Q: The target has a single tryptophan, set in a loop at the binding site. How does a 70-residue minibinder sit against it?

The target is a glutaredoxin-like domain from Corynebacterium: MRRVELMVRESCGSCARVAEQIAPVVAKHGASLSLVDVDKAADPELAMEYGDRLPVVVIDGEEFACWEVDNEDLAAELR

The starting binder is: SLEREKEEVYQRFRARLVGLMPEMSQKELVRATDALFKEEGIERQEIMAAVMNRLRALYREVQRAVAAAQ

A model of the two together, with the target as the first chain:
């Protein structure tokens, strides 16, 4: 099962929209979706790594896209 | 049009970066791309997202090709 993480922050205006946008694609392909708040996570490196480019889609530990996500590209990656 | 601008920016950045991609980490690619956005004064997020995401897709293809050659 592919693991999809969306890196987010409370101050990120577009993060909820992107989460709603990708959720049906992730579910359709049987992958898991987790929202990871970079400020609340135990690993302080997340905010430094991703904080300037939120939201960030990470698939199986590898960054896939930032800011915006094309649902067709995501679907192709998850096939 | 917006789509033409995205394509033109992508092709310019690709031309400067693709030859370096075999030796770059993903963090280095992101930083170099951001530097090129600043150099050209590109601030529109729709363009930056499209270009960054296409360059990352190309980077993944390059890295797969490098791994296959080893």
């Amino acid at each position: 099962m592919r693991r999809v993480e969306l890196m987010v922050r409370e101050s990120c205006g577009s993060c909820a929209r992107v989460a709603e946008q990708i959720a049906p694609v992730v579910a359709k392909h049987g992958a898991s979706l987790s929202l990871v708040d970079v400020d609340k996570a135990a690993d302080p490196e997340l905010a430094m790594e991703y904080g300037d480019r939120l939201p960030v889609v990470v698939i199986d530990g590898e960054e896939f896209a930032c800011w915006e996500v094309d649902n067709e590209d995501l679907a192709a990656e998850l096939r | 049009s917006l789509e033409r601008e995205k394509e033109e920016v992508y092709q310019r950045f690709r031309a400067r970066l693709v030859g370096l991609m075999p030796e770059m980490s993903q963090k280095e690619l992101v930083r170099a791309t951001d530097a090129l956005f600043k150099e050209e004064g590109i601030e529109r997020q729709e363009i930056m997202a499209a270009v960054m995401n296409r360059l990352r897709a190309l980077y993944r293809e390059v890295q797969r090709a490098v791994a296959a050659a080893q």

A: Every structure and outcome here is computed, and none is measured. The binder's third helix lays Q45, M48 and A49 against that tryptophan, the target's W67, with A49 also touching target E68. Binder M52 rests on target C66, while binder N53 meets target A65 and hydrogen bonds to the backbone of C66 and E68. Further along, binder R56 and R60 face the target strand carrying E63 and F64. From helix 2, binder V30 reaches the target's loop residue R53.

Q: Call the best design so far the template, with each swap made on it and compared with it. Is the R60I design worse at binding than the starting template?

A: Yes, it is predicted to be worse. Binder R60 lies against target F64 and hydrogen bonds to its backbone, and with isoleucine the binder cannot be placed reliably. An isoleucine side chain cannot donate that bond, which may explain the loss.

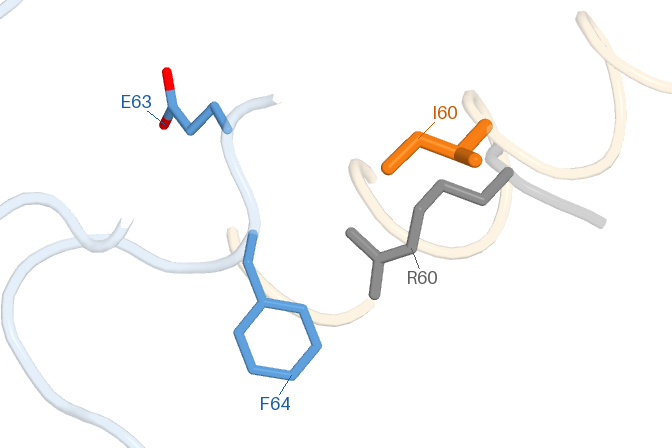
R60I beside target E63 and F64, with the old side chain in gray, the new one in orange and target residues in blue. Throughout, dashed lines are the polar contacts of just the one model drawn; the discussion ignores those that don't recur across predictions.

Q: Explain what V30T does to binding.

A: It leaves predicted binding about the same, so the template stays. Binder V30 touches target R53, and threonine offers a similar branched shape with a hydroxyl replacing a methyl. The variant's placement is too uncertain to say whether the contact survives.

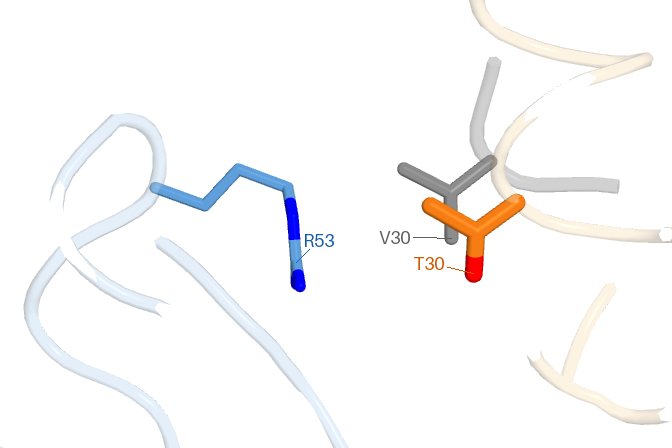
V30T beside target R53.

Q: Predict the effect of M52V on complex formation.

A: Complex formation is predicted to be disfavoured. Binder M52 reaches from helix 3 to target C66, whereas the valine design has no dependable arrangement on the target. Valine is shorter and less comfortable in a helix, and either could contribute.

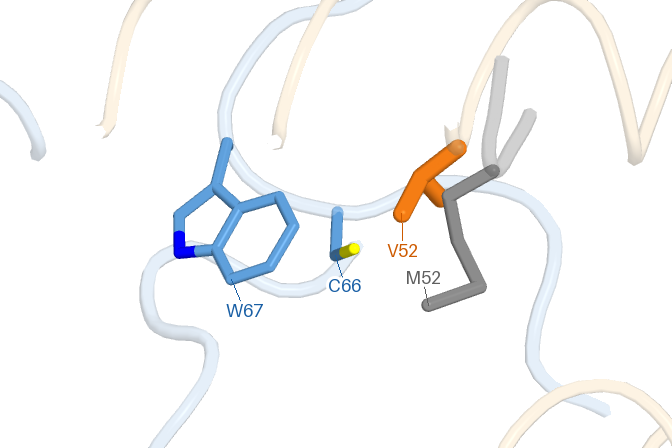
M52V with target C66 and W67.

Q: Does the binder hold the target better with M48V?

A: No, worse, in the prediction. Binder M48 leans on target W67, and methionine's flexible, sulfur-containing chain generally suits an aromatic ring. Valine may fall short of the ring, although its contacts cannot be assigned with confidence.

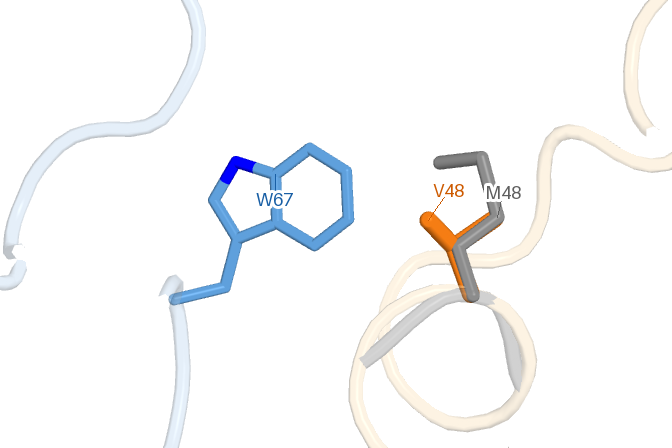
M48V laid onto the earlier design's pose, beside target W67.

Q: Would you expect M48W to push affinity up or down?

A: Down, as modelled. Methionine's contact with target W67 gives way to an uncertain docking, with no trustworthy sign of the two tryptophans stacking. Since both a smaller and a larger side chain do worse, fit probably matters more here than bulk.

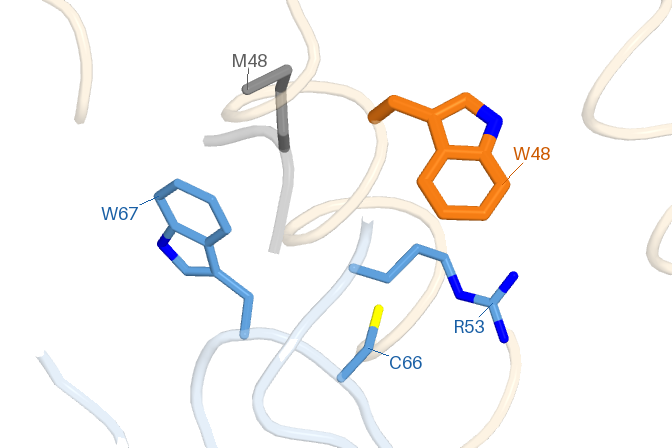
M48W with target R53, C66 and W67.

Q: Is the M48I design a worse binder than the template?

A: Yes, it is computed to be worse, and again no reliable arrangement replaces the contact with target W67. Isoleucine is close to methionine in size but branches next to the backbone. Taken together, the three swaps suggest that this position prefers an unbranched, adaptable chain. M48 stays.

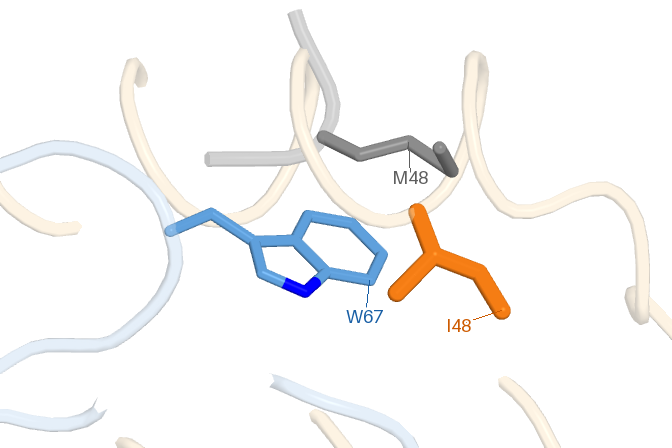
M48I beside target W67.

Q: What does A49W do to binding?

A: It impairs predicted binding. The methyl group of binder A49 sits against target W67 and E68, and with tryptophan the binder's position is unresolved. A likely reading is that helix 3 passes too close to this loop to admit a large ring.

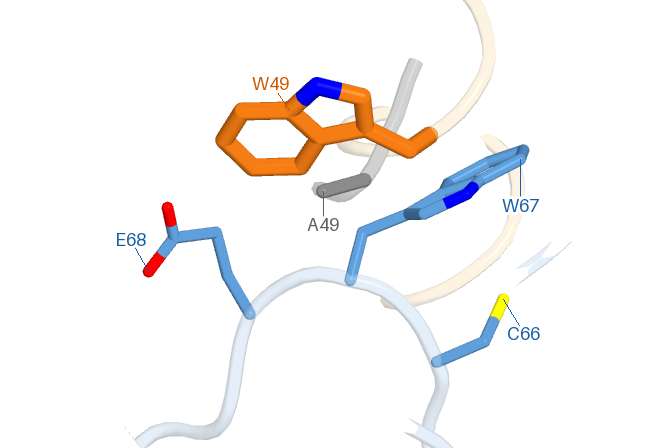
A49W with target C66, W67 and E68.

Q: How is R56L expected to affect complex formation?

A: Complex formation is predicted to be strongly favoured, and this design becomes the template. Binder R56 touches target E63 and F64 and forms a salt bridge with E63, but it also brings its positive charge near target R53. Leucine keeps contact with E63 and carries no charge. Relief from repulsion, with a side chain well suited to a helix, plausibly outweighs the lost salt bridge.

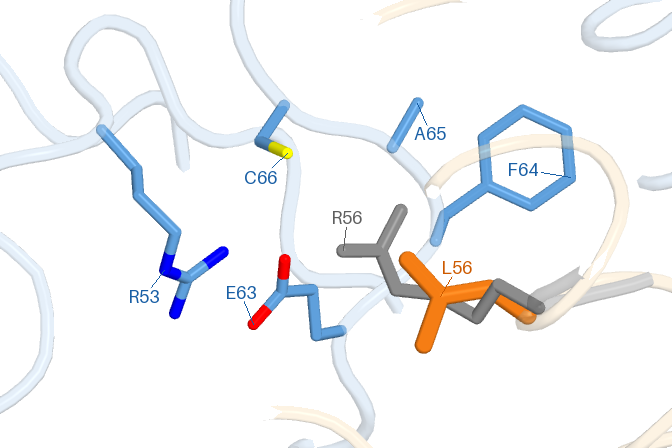
R56L with target R53, E63, F64, A65 and C66.

Q: With L56 in place, does the binder do better with D34L?

A: Yes, predicted binding is far better, and L34 joins the template. Binder D34, on helix 2, only grazes target R53, while leucine settles against it. Aspartate might seem the natural partner for arginine, but it makes no salt bridge here. Arginine also has a hydrocarbon stem and a flat face, which leucine can probably cover without the cost of stripping water from a carboxylate.

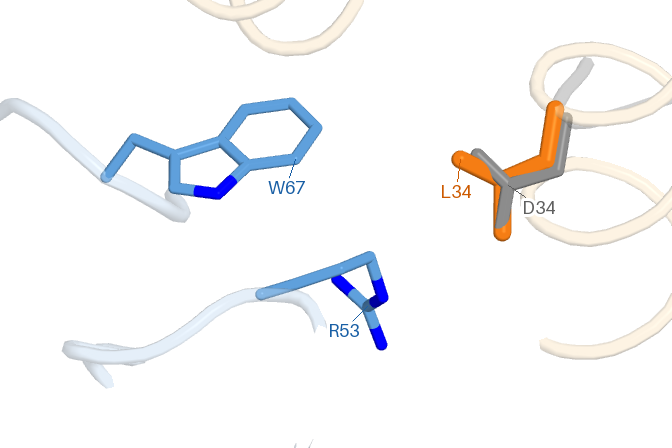
D34L with target R53 and W67.

Q: In your view, does Q45I move affinity up or down?

A: In neither direction, it seems from the prediction, so Q45 stays. Glutamine and isoleucine at this helix 3 position both lie against target W67. A more hydrophobic side chain apparently adds little on this side of the ring.

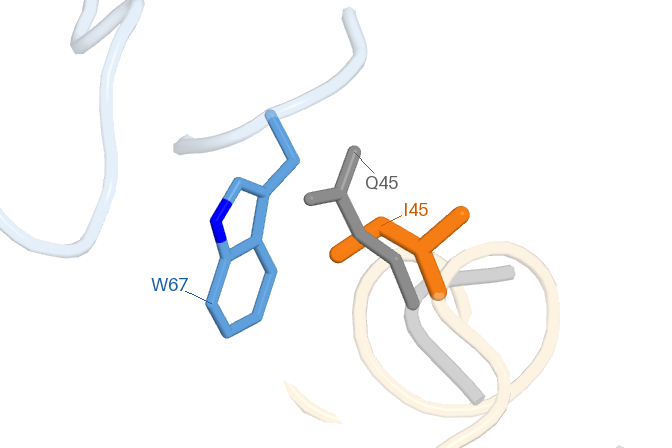
Q45I beside target W67.

Q: Is the R64P design worse at binding than the template?

A: Yes, it is modelled as worse. Binder R64 just brushes target E77, and proline has no consistent contact with the target. Proline lacks the backbone hydrogen that helical bonding needs, so it may disturb helix 3. Losing a positive charge near E77 could also play a part.

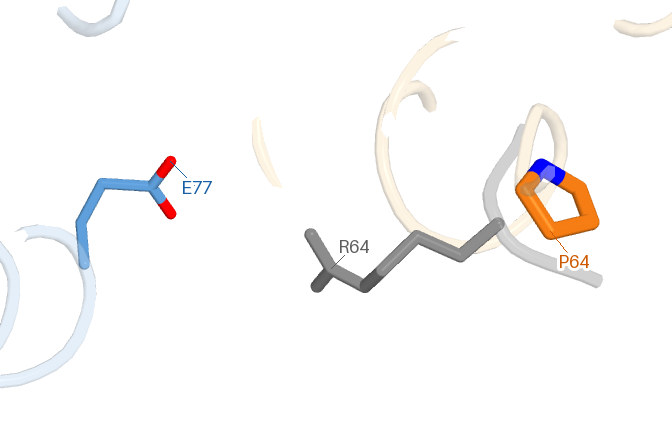
R64P beside target E77.

Q: Explain how A49R changes binding.

A: It severely impairs predicted binding. Arginine still touches target W67 and E68, as alanine does, but binder Q45 loses its contact with W67. The long side chain may crowd the loop or its own neighbour a helical turn away, and any attraction to E68 seems not to compensate.

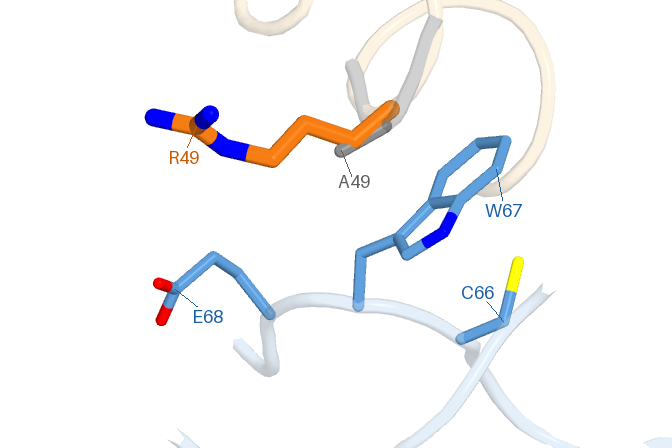
A49R with target C66, W67 and E68.

Q: What is the forecast for complex formation with L58A?

A: The swap is predicted to leave it essentially unaffected, and the template keeps L58. Although this position is on helix 3, neither leucine nor alanine makes lasting contact with the target, which fits the neutral result.

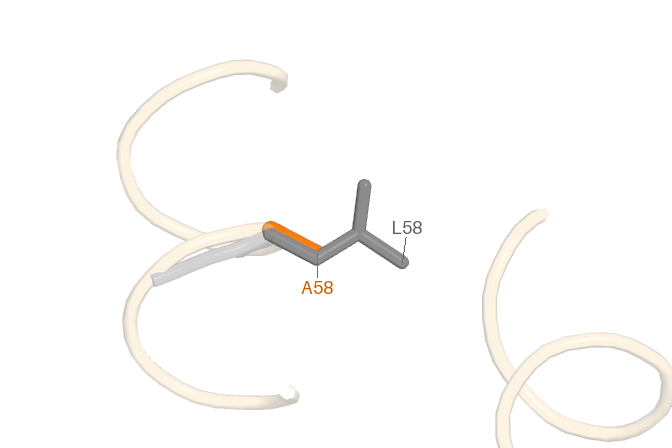
L58A, with no target residue near enough to be drawn.

Q: Does R60E make the binder better at binding the target?

A: No, it is predicted to be far worse. Binder R60's contact with target F64 and its hydrogen bond to that backbone both disappear, and the glutamate sits near the like charge of target E62. Neither glutamate nor isoleucine can supply that bond, and glutamate probably adds repulsion as well.

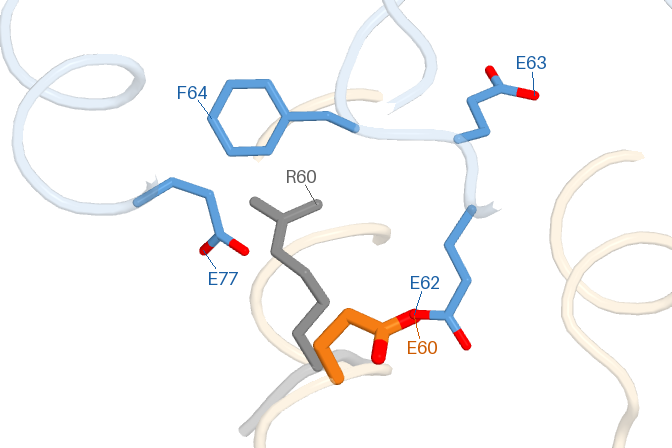
R60E with target E62, E63, F64 and E77.

Q: Which way do you think L56V pushes affinity?

A: Sharply down, as computed. Binder L56 rests against target E63, whereas valine only skims E63 and F64. Nearby, binder R60 gains a salt bridge with target E77 but loses its hydrogen bond to the F64 backbone. Valine is uncharged too, so removing the original arginine's charge seems insufficient; leucine's reach and helical preference probably count as well.

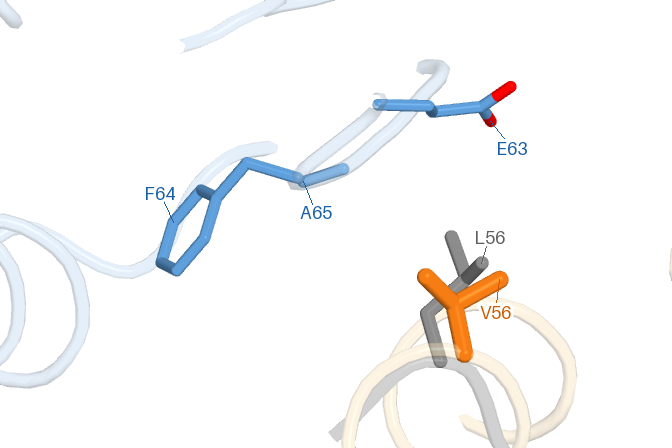
L56V with target E63, F64 and A65.

Q: Does the K27M design bind less well than the template?

A: Yes, it is expected to bind less well. Binder K27, on helix 2, lies against E49 in a target helix, and methionine makes only glancing contact there. The two side chains are similar in length, so the likely loss is lysine's positive charge beside an acidic residue.

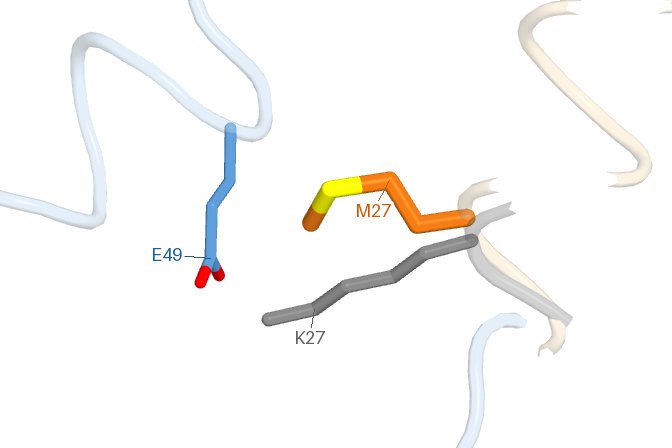
K27M beside target E49.

Q: What happens to binding with A49N?

A: Predicted binding is greatly impaired. Asparagine keeps alanine's contacts with target W67 and E68 and adds a hydrogen bond to the E68 backbone, while binder Q26 gains contact with target E62. These gains do not explain the result. With tryptophan and arginine also doing worse, the simplest inference is that binder position 49 has room only for something small.

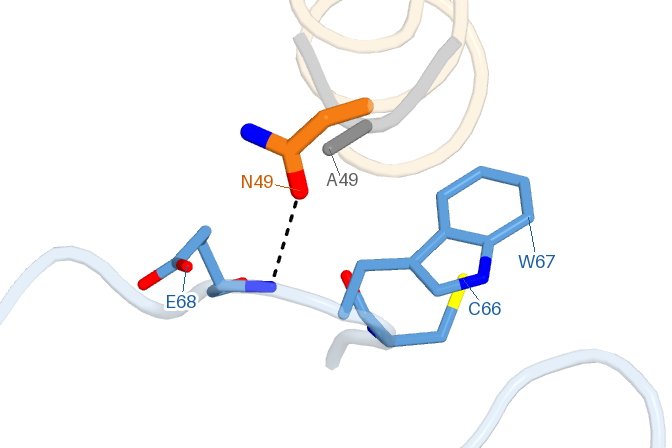
A49N with target C66, W67 and E68.

Q: Predict what Q26N does to complex formation.

A: Complex formation is predicted to be favoured, and this design becomes the template. Like glutamine, asparagine at this helix 2 position touches target E63 and hydrogen bonds to its backbone, but it also meets target E62. Elsewhere, binder R60 gains a salt bridge with target E77, while binder K27, V30 and A49 lose their packing against target E49, R53 and E68, respectively. The shorter amide may let the binder settle differently along the strand, though no single contact clearly accounts for the gain.

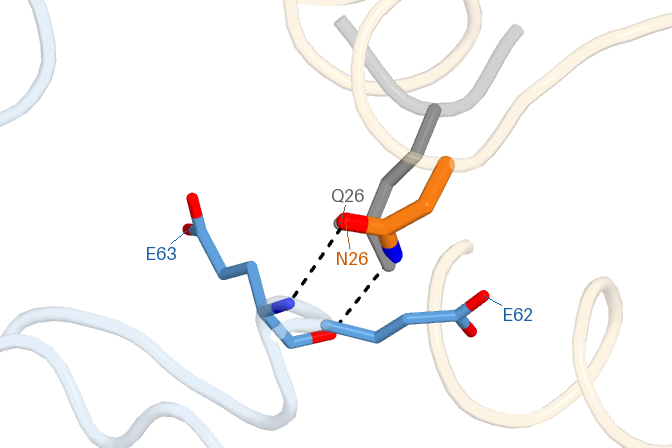
Q26N with target E62 and E63.

Q: Which design is best overall?

A: The one carrying R56L, D34L and Q26N. It is predicted to bind far better than the starting design, and its interface is modelled with confidence.

Its sequence is: SLEREKEEVYQRFRARLVGLMPEMSNKELVRATLALFKEEGIERQEIMAAVMNRLLALYREVQRAVAAAQ

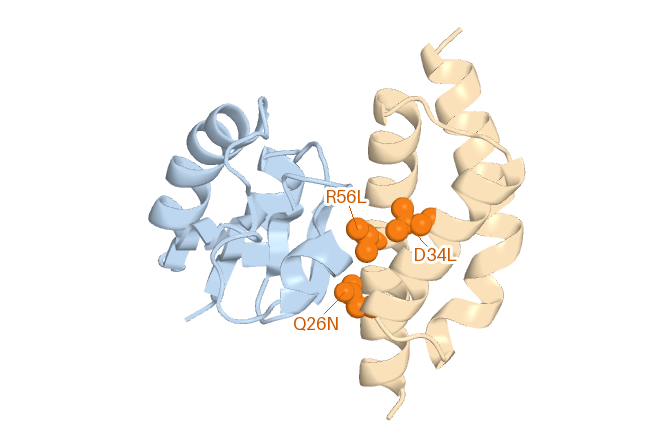
The whole final complex, with the target in pale blue, the binder in pale orange and the side chains changed by Q26N, D34L and R56L as orange spheres.

Q: What does this target want from a binder?

A: The predictions favour hydrogen bonds to the backbone of its strand and the adjoining loop: binder N26 to target E63, binder R60 to target F64, and binder N53 to target C66 and E68, although no swap tests N53. Around target C66 and W67, they favour flexible methionines at binder positions 48 and 52 and a small alanine at 49, while 45 accepts glutamine or isoleucine.

The largest predicted gains come from leucines at binder positions 34 and 56, replacing charged residues near target R53. In the final complex L34 lies against that arginine, while L56 is no longer among the clear contacts, so its benefit may be partly indirect. Positive charge is favoured opposite the target's helical glutamates, where binder K27 and R31 form salt bridges with target E49, and binder R60 with target E77.

On the binder, the predictions argue against enlarging A49, putting a bulky ring at 48, using side chains that branch next to the backbone at 48, 52 or 56, removing the positive charge at 27 or 60, and placing proline at 64. They also caution against trusting an extra salt bridge or hydrogen bond without asking whether the side chain fits and which charges lie beside it.